# Fitting an antibody to the strands of fluoroacetyl-CoA thioesterase

The surface covered by this antibody Fv was a stretch of β-strands and adjoining loops on fluoroacetyl-CoA thioesterase from Actinomycetes, where small hydrophobic side chains lay among charged ones. All structures and binding outcomes described here were computed, and none was measured.

Target sequence: MKVQPGLSAEFRVEVGATDTAVAVGSGDVAVLATPRVVALAEHATVLALRGRLSSAQTSVGIEVSVRHRRPSPPGTVLTVAARLAEVDGPRLAFRVVVHDGDLPVADGTIRRTIVDRASFLARAGER

Starting binder: VH: QVQLVQSGAEVKKPGASVKVSCKAFGYTFTDYLIHWVRQAPGQGLEWVGWINLDDDNPNYAQKFQGRVTMTRDTSISTAYMELSRLRSDDTAVYYCARGDKDSQLIDIWGQGTMVTVSS VL: DIQMTQSPSSVSASVGDRVTIACRASESVYSLLNWYQQRPGKAPQLLIYAASNLQSGVPSRFSGSGSGTDFTLTINSLQPEDFATYYCQQNWFTYLTFGGGTKLEIK

Structure prediction before any mutation:
């Protein structure tokens, strides 16, 4: 199936105590950690490609540019969305957003590249 | 100061092509992308497309796919939009505009170039 | 493409008035909705980005609100320089789209 601009996905998630900056070691406050925001946004990009790659293919993240605009304490329910904005051969650029209801929490761009699964894993084991 | 300066007005006949230039000043040209937006007389704004650092992968509005070509010359900080097979309803002011490379947010606009298509 | 619908298409108001302008997207654009001001004969200028953030140099009498499909631009205490056409525009989808514009005229 074709990978083309416009592919999208959305999911909801509740911020847990293990998602906080203090819990993941990225700061000393008990609000949603920026690295965790990145992980959630990246997950949305994976969901947007679900069913669009052959079984021999996968995609890997290669670049992240995300602005984390609002703190989210544990218990906050987030909406996380990604949309494929550009396709350049195997290189993919996704626009991503994270919301707490109507309140923007984060937005940005995540880049992925499509690779052959077996070849990629073989090269990752080499020095 | 940050600004975009466009080429002068053009008068064309139906069926011809036009190429509008947009020269950037006061910022690092390759850190941003360039949008093109047009406005027919008395009408609203219509997005034509954008081009990033890679001239081989511009993004065009579906309406213009197959008739528009966007390019850039980074050595002179200049972007170009060429529109072919012109029709009278292509008469408009054509703006170039600077866009954030990550969000595509348009923040700075050129002065506009009037393109008139008449027989 | 995501259709952006503005209302009203025009409005007459006096200096000092409070004016609101609505923008509706045909599907959710989350908070990725921007507002531009275009004075007669001039290029547009960015006023508000990401629904509610004022661009640098924009007076605080301008404000934006909304998320999803419904957005509002508010101008408190209109000044003479505010008589212009206002456009909403979404940058969630790759193919950017603008609203049809709202012309704000002096009464």
């Amino acid at each position: 199936m074709k990978v083309q601009p416009g592919l999208s996905a959305e999911f909801r998630v509740e911020v847990g105590a293990t998602d906080t900056a203090v819990a993941v070691g990225s700061g000393d406050v008990a609000v949603l950690a920026t690295p965790r925001v990145v992980a959630l946004a990246e997950h949305a990009t994976v969901l947007a490609l679900r069913g669009r790659l052959s079984s021999a293919q996968t995609s890997v993240g290669i670049e992240v540019s995300v602005r984390h605009r609002r703190p989210s304490p544990p218990g906050t329910v987030l909406t996380v969305a990604a949309r494929l904005a550009e396709v350049d051969g195997p290189r993919l650029a996704f626009r991503v957003v994270v919301h707490d209801g109507d309140l923007p929490v984060a937005d940005g761009t995540i880049r992925r590249t499509i690779v052959d699964r077996a070849s990629f894993l073989a090269r990752a084991g080499e020095r | 100061q940050v600004q975009l300066v466009q080429s002068g007005a053009e008068v064309k006949k139906p069926g011809a092509s036009v190429k509008v230039s947009c020269k950037a000043f006061g910022y690092t040209f390759t850190d941003y992308l360039i949008h093109w937006v047009r406005q027919a007389p008395g009408q609203g704004l219509e997005w034509v497309g954008w081009i990033n650092l890679d001239d081989d992968n511009p993004n065009y509005a579906q309406k213009f796919q197959g008739r528009v070509t966007m390019t850039r010359d980074t050595s002179i900080s200049t972007a170009y939009m060429e529109l072919s097979r012109l029709r009278s309803d292509d008469t408009a002011v054509y703006y170039c505009a600077r866009g954030d490379k990550d969000s595509q947010l348009i923040d700075i606009w050129g002065q506009g170039t009037m393109v008139t298509v008449s027989s | 493409d995501i259709q952006m619908t503005q209302s009203p298409s025009s409005v007459s108001a006096s200096v000092g008035d409070r004016v609101t302008i609505a923008c509706r997207a045909s599907e959710s654009v989350y908070s990725l909705l921007n507002w531009y001001q275009q004075r007669p004969g001039k290029a547009p200028q960015l006023l508000i980005y990401a629904a509610s953030n004022l661009q640098s140099g924009v007076p605080s009498r301008f404000s934006g609100s909304g998320s999803g499909t419904d957005f509002t631009l508010t101008i408190n205490s209109l000044q003479p320089e505010d008589f212009a056409t206002y456009y909403c525009q979404q940058n969630w989808f790759t193919y950017l789209t603008f609203g049809g514009g709202t012309k704000l005229e002096i009464k």

Binder residues are marked HC (heavy chain) or LC (light chain), and unmarked residues belong to the target. Numbering runs sequentially along each chain. Each design was built on, and compared with, the best one so far, called the working design.

## The CDR-H3 loop

Once HC Q104G was made, the binder was predicted to hold the target more loosely. HC Gln104 had formed a hydrogen bond with Arg95. The variant could not be placed reliably on the target, but glycine removes the bonding side chain and may also have loosened the loop.

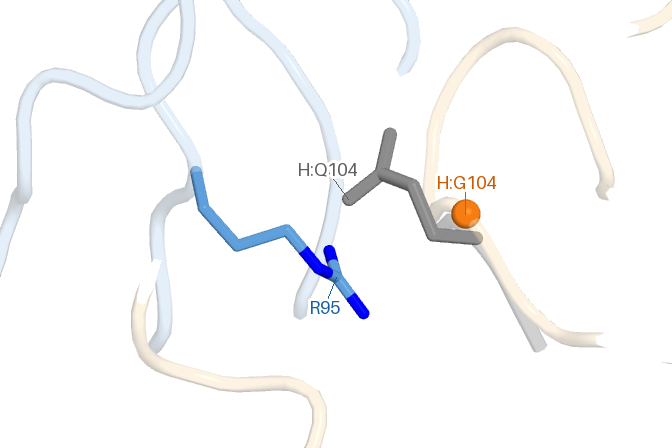
HC Q104G beside Arg95, with the old side chain in gray, the new one in orange and target residues in blue. Dashes in these pictures mark polar contacts in a single prediction; the description keeps to bonds found in a majority of the models.

HC D102I yielded a binder expected to grip less firmly than the working design. HC Asp102 had hydrogen-bonded to Ser65 and, through its backbone, to Thr109. No dependable pose emerged, so it is only an inference that isoleucine, in these surroundings, gave up a polar contact without compensation. The starting sequence remained the working design.

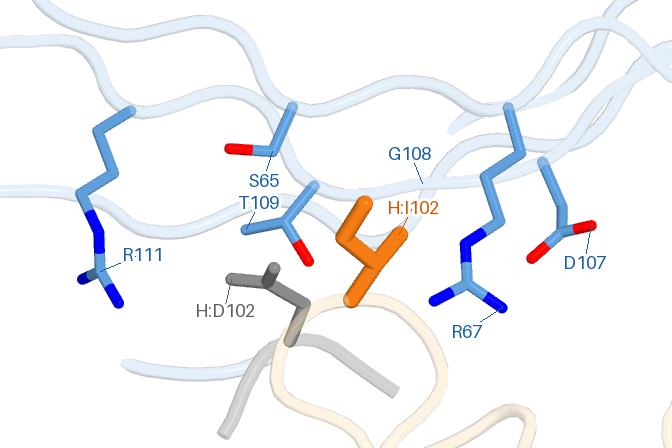
HC D102I with Ser65, Arg67, Asp107, Thr109 and Arg111.

## Around Arg95 and the light-chain loops

For LC L32E, the prediction was stronger binding. In CDR-L1, LC Leu32 had rested against Val97, whereas glutamate lay along Arg95 and formed a salt bridge with it. Pairing that positive charge was probably worth more than the hydrophobic contact it replaced.

Elsewhere, hydrogen bonds appeared from HC Asn57 to Glu86 and from LC Thr94 to the backbone of Gly6. HC Asp102 lost its bonds to Ser65 and Thr109, and LC Phe93 left Gly6. The edit was carried forward.

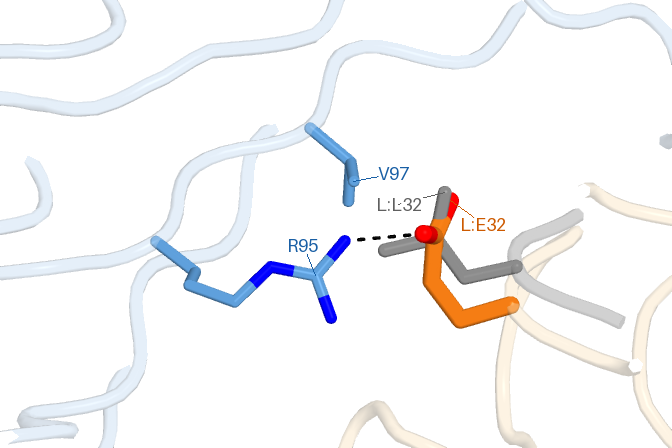
LC L32E with Arg95 and Val97.

Relative to the working design, LC N91E was predicted to bind far worse. LC Asn91, in CDR-L3, had bonded to Arg95 through its backbone, which glutamate could in principle also do. With no trustworthy pose, the cause stayed unclear, though a longer, charged side chain may have disturbed the loop.

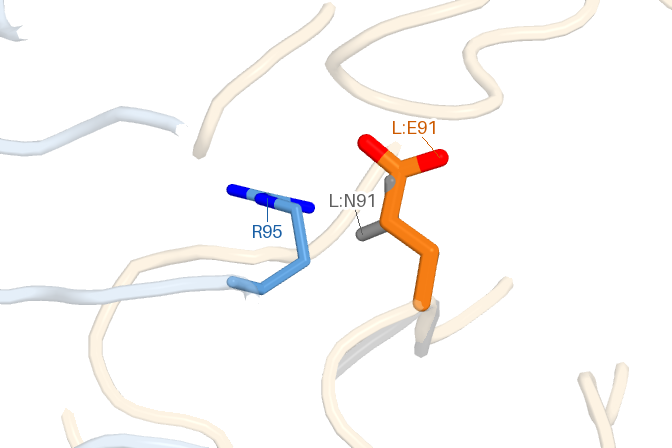
LC N91E with Arg95.

With LC T94M in place, computed binding was much weaker than for the working design. LC Thr94 had sat against Pro5 while hydrogen-bonding to the backbone of Gly6. The variant's placement was uncertain, but methionine is longer and has no hydroxyl, which plausibly made it a poor fit so close to the target's main chain.

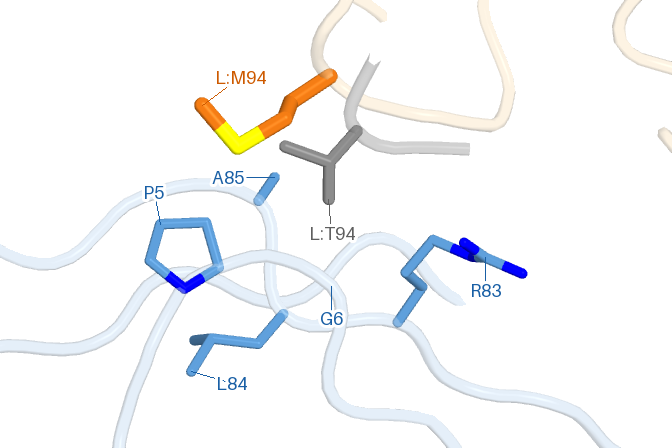
LC T94M with Pro5, Gly6, Arg83, Leu84 and Ala85.

## CDR-H3 and its light-chain neighbors

Once HC S103D was introduced, the modelled binder held the target more loosely. Serine and aspartate both only grazed Arg95, so the added charge earned no salt bridge. The hydrogen bond from HC Asn57 to Glu86 also disappeared, which may have contributed.

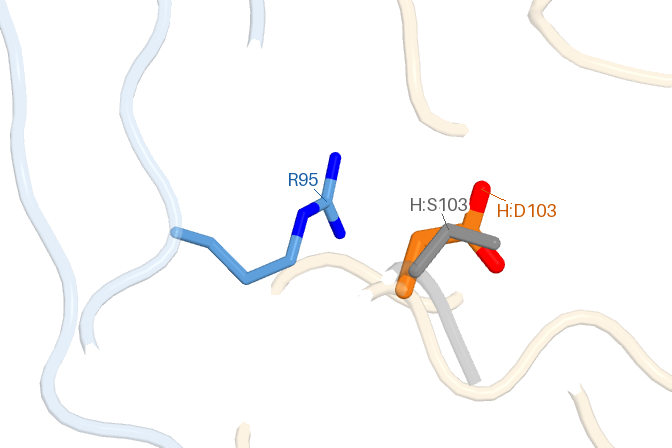
HC S103D with Arg95.

HC D102R with LC E32Q yielded a binder predicted to grip far less firmly. HC Asp102 had by now been lying against Thr109 and pairing with Arg111, while LC Glu32 paired with Arg95. The edits reversed one negative charge and neutralized the other, probably a poor match for these arginines. No reliable pose was found, and neither edit could be blamed alone.

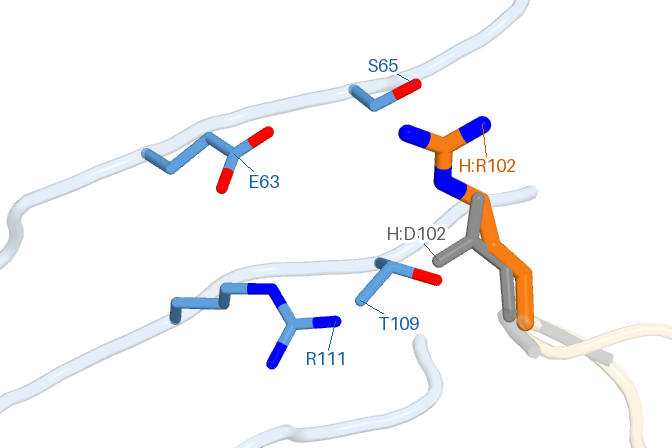
HC D102R with Glu63, Ser65, Thr109 and Arg111.

The prediction for HC D102E with LC N91V was greatly weakened binding. Glutamate kept the charge that had paired with Arg111 but lengthened its reach, while valine put a branched side chain where the backbone had bonded to Arg95. Either could have upset the local geometry, and there was no credible pose to tell which. LC L32E remained the only edit retained.

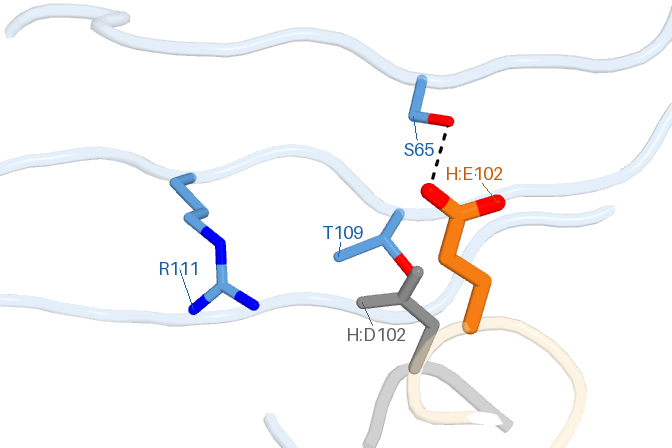
HC D102E with Ser65, Thr109 and Arg111.

## The flanks at CDR-H2 and CDR-L1

Relative to the working design, HC D54K was expected to bind better. Neither aspartate nor lysine made a lasting target contact from this CDR-H2 position, and HC Trp50 lost its packing against Glu86, so direct contacts did not explain the gain. A more positive loop may have suited the acidic patch around Glu86 and Asp88. The edit joined the working design.

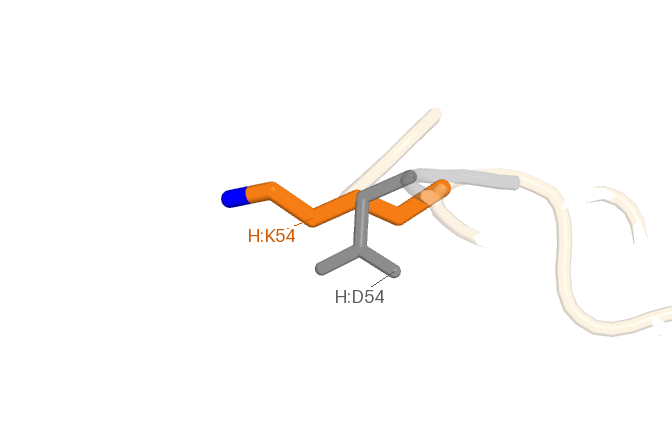
HC D54K, with no target residue near enough to be drawn.

With LC Y30I in place, predicted binding was far weaker. LC Tyr30 had spread its ring over Ala81, Val97 and His99 and hydrogen-bonded to Glu10. The variant had no well-defined pose, but a branched aliphatic side chain probably could not cover this patch as a flat ring did.

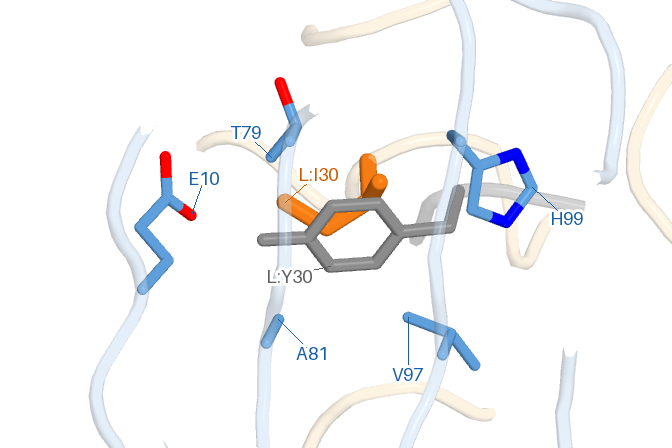
LC Y30I with Glu10, Thr79, Ala81, Val97 and His99.

## The strands bearing Arg83 and Arg95

Once HC D102I and HC S103T were made together, the binder was predicted to bind far more tightly. HC Asp102 had been only brushing Arg95, Thr109 and Arg111. Isoleucine settled against Arg95 and Thr109, and its backbone bonded to Arg83. HC Thr103 leaned on Arg95, replacing the serine's backbone hydrogen bond. HC Lys101 gained a salt bridge with Glu86, and HC Asp55 no longer sat close to that like charge. LC Glu32 lost its packing against Arg95, and LC Asn91 its backbone bond there.

Arginine has a hydrocarbon stem that nonpolar groups can cover, which may explain the fit. Yet HC D102I alone had hurt the starting design, so its value apparently depended on the neighboring threonine, the earlier edits, or both. The pair was kept.

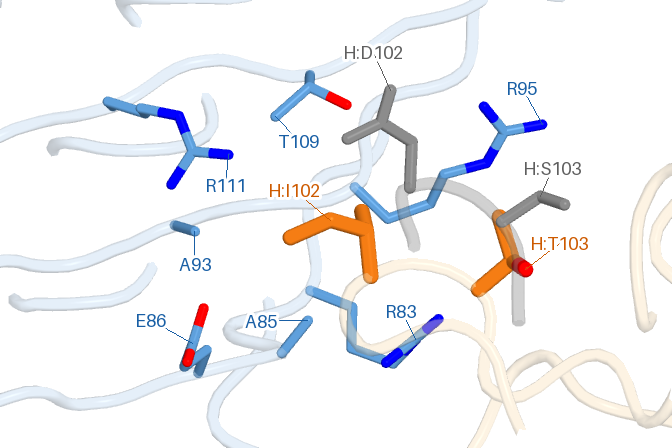
HC D102I and HC S103T with Arg83, Ala85, Glu86, Arg95, Thr109 and Arg111.

HC Q104Y with LC F93S yielded a binder computed to grip more firmly than the working design. Tyrosine preserved the hydrogen bond that HC Gln104 had by then formed with Arg83. It also lay against Arg83 and Ala85 and bonded to the backbone of Ala85. LC position 93 had only marginal contact with Arg83 before and after. The contacts pointed toward the tyrosine, although neither edit was tested alone. Both were carried forward.

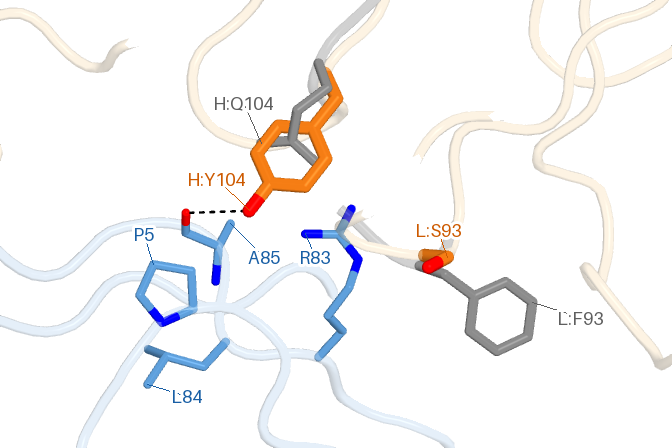
HC Q104Y and LC F93S with Pro5, Arg83, Leu84 and Ala85.

## Polar contacts at Glu10 and Glu86

The prediction for LC Y30F was essentially unchanged binding. Phenylalanine lost the hydrogen bond to Glu10 but still covered Ala81, Val97 and His99 and also touched Thr79. Elsewhere, HC Lys54 came to rest against Asp88. Taken with the isoleucine result, this suggested that the ring mattered more than its hydroxyl. The working design kept tyrosine.

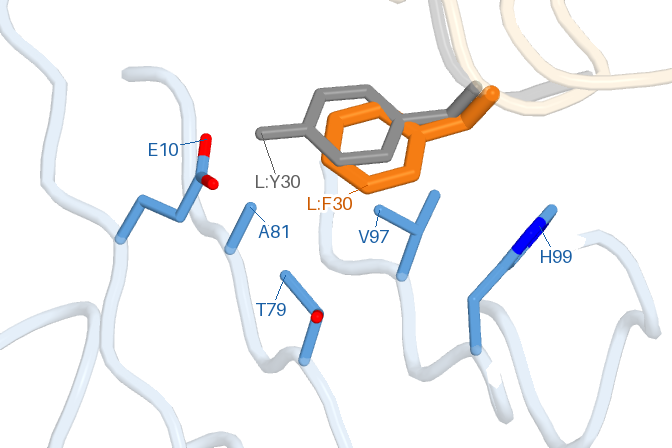
LC Y30F with Glu10, Thr79, Ala81, Val97 and His99.

Relative to the working design, HC K101R was predicted to bind about the same. Arginine maintained the salt bridge with Glu86, although it also approached the positive Arg111. Either basic side chain seemed to serve, and lysine stayed.

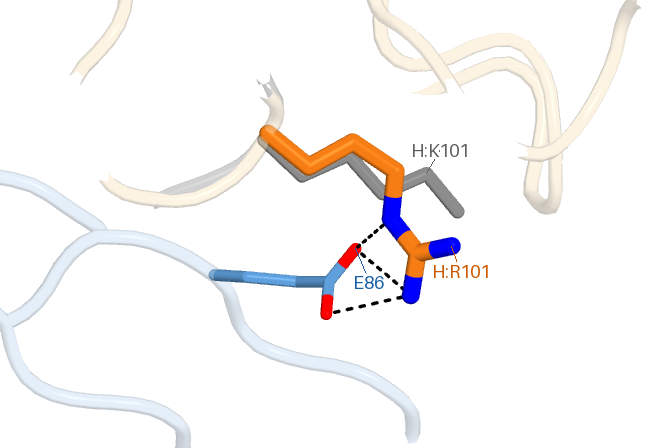
HC K101R with Glu86.

## From the central strands to the acidic edge

With HC I102D and LC E32L in place, both restoring starting residues, modelled binding was weaker. The pose shifted, and HC Asp102 returned to Ser65 and Thr109, giving up the isoleucine's contacts with Arg83, Ala85 and Arg95. LC Leu32 touched Arg95 and Val97 but could form no salt bridge.

HC Lys101 lost Glu86 and approached Arg111, and HC Tyr104 lost its hydrogen bond to Arg83. New contacts from HC Asn57 to Val87 and Asp88 evidently did not compensate. The two edits' effects could not be separated, and neither was kept.

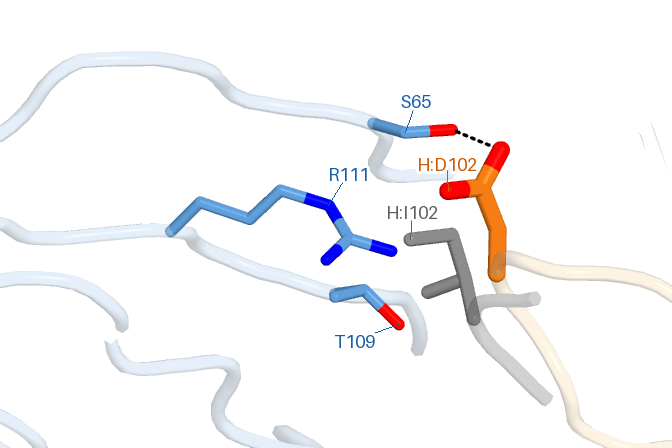
HC I102D with Ser65, Thr109 and Arg111, the old binder laid onto the new pose.

Once HC D55R was made, the binder was expected to bind much as before. HC Asp55 had only skimmed Pro5 and Val87, while arginine reached Asp88 and formed a salt bridge. It also came near Arg91, whose repulsion may have cancelled the benefit. The edit was set aside.

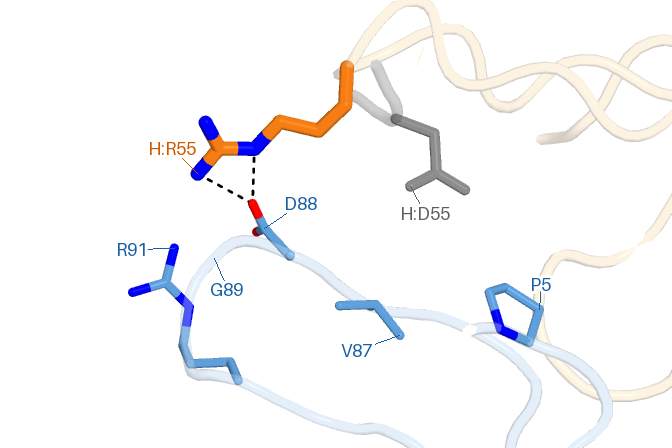
HC D55R with Pro5, Val87, Asp88, Gly89 and Arg91.

HC K101L with LC S93W yielded a binder predicted to grip less firmly. Leucine gave up the salt bridge with Glu86 and scarcely reached that residue or Ala85, while tryptophan made only glancing contact with Ser8 and Arg83. HC Lys54 paired with Glu86 instead, apparently without making up the difference. The lost CDR-H3 charge was a plausible cause, though it was not isolated, and both edits were dropped.

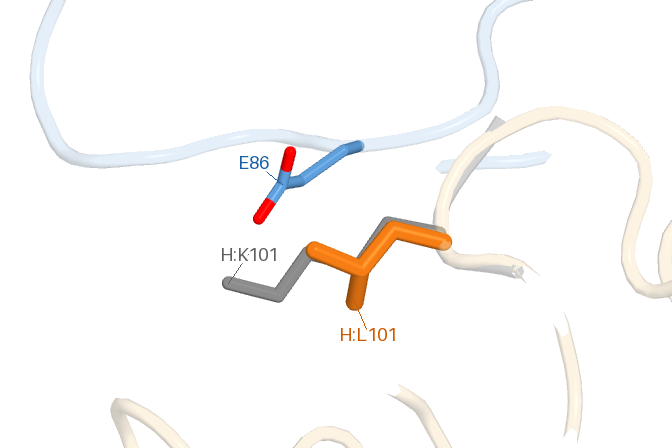
HC K101L with Glu86.

## The whole interface

The best design carried HC D54K, D102I, S103T and Q104Y together with LC L32E and F93S. It was predicted to bind far better than the start, and its interface was modelled with confidence.

Final binder: VH: QVQLVQSGAEVKKPGASVKVSCKAFGYTFTDYLIHWVRQAPGQGLEWVGWINLKDDNPNYAQKFQGRVTMTRDTSISTAYMELSRLRSDDTAVYYCARGDKITYLIDIWGQGTMVTVSS VL: DIQMTQSPSSVSASVGDRVTIACRASESVYSELNWYQQRPGKAPQLLIYAASNLQSGVPSRFSGSGSGTDFTLTINSLQPEDFATYYCQQNWSTYLTFGGGTKLEIK

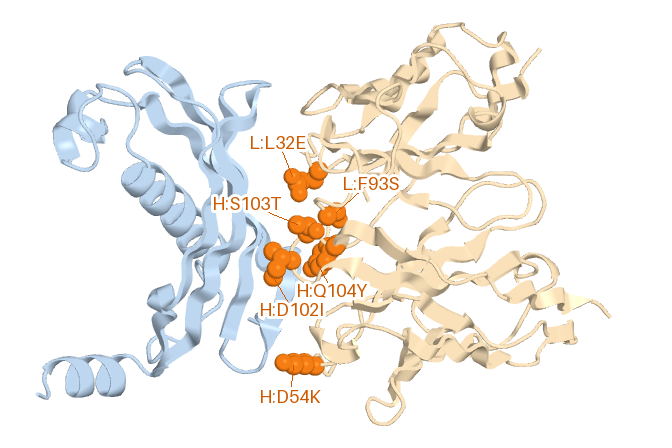
The final complex, with the target in pale blue, the binder in pale orange and side chains that differ from the start as orange spheres.

The predictions favored a binder that both covered Arg83 and Arg95 and offered them polar partners. In CDR-H3, that meant hydrophobic HC Ile102 together with HC Thr103, and a hydrogen-bonding ring, HC Tyr104, over Arg83 and Ala85. They also favored an acid at LC 32 for Arg95, a base at HC 101 for Glu86, and an aromatic ring at LC 30 over Ala81, Val97 and His99. LC Trp92, never edited, lay across Ala81 to Arg83, Arg95 and Val97 in both the starting and final complexes. At HC 54, lysine was preferred to aspartate even without a steady contact.

The predictions argued against glycine at HC 104, aspartate at HC 103, isoleucine at LC 30, and replacing the compact polar residues LC Asn91 and LC Thr94. On this surface of mixed charge, adding a complementary charge did not always improve predicted binding, and its value appeared to depend on both its reach and its neighbors.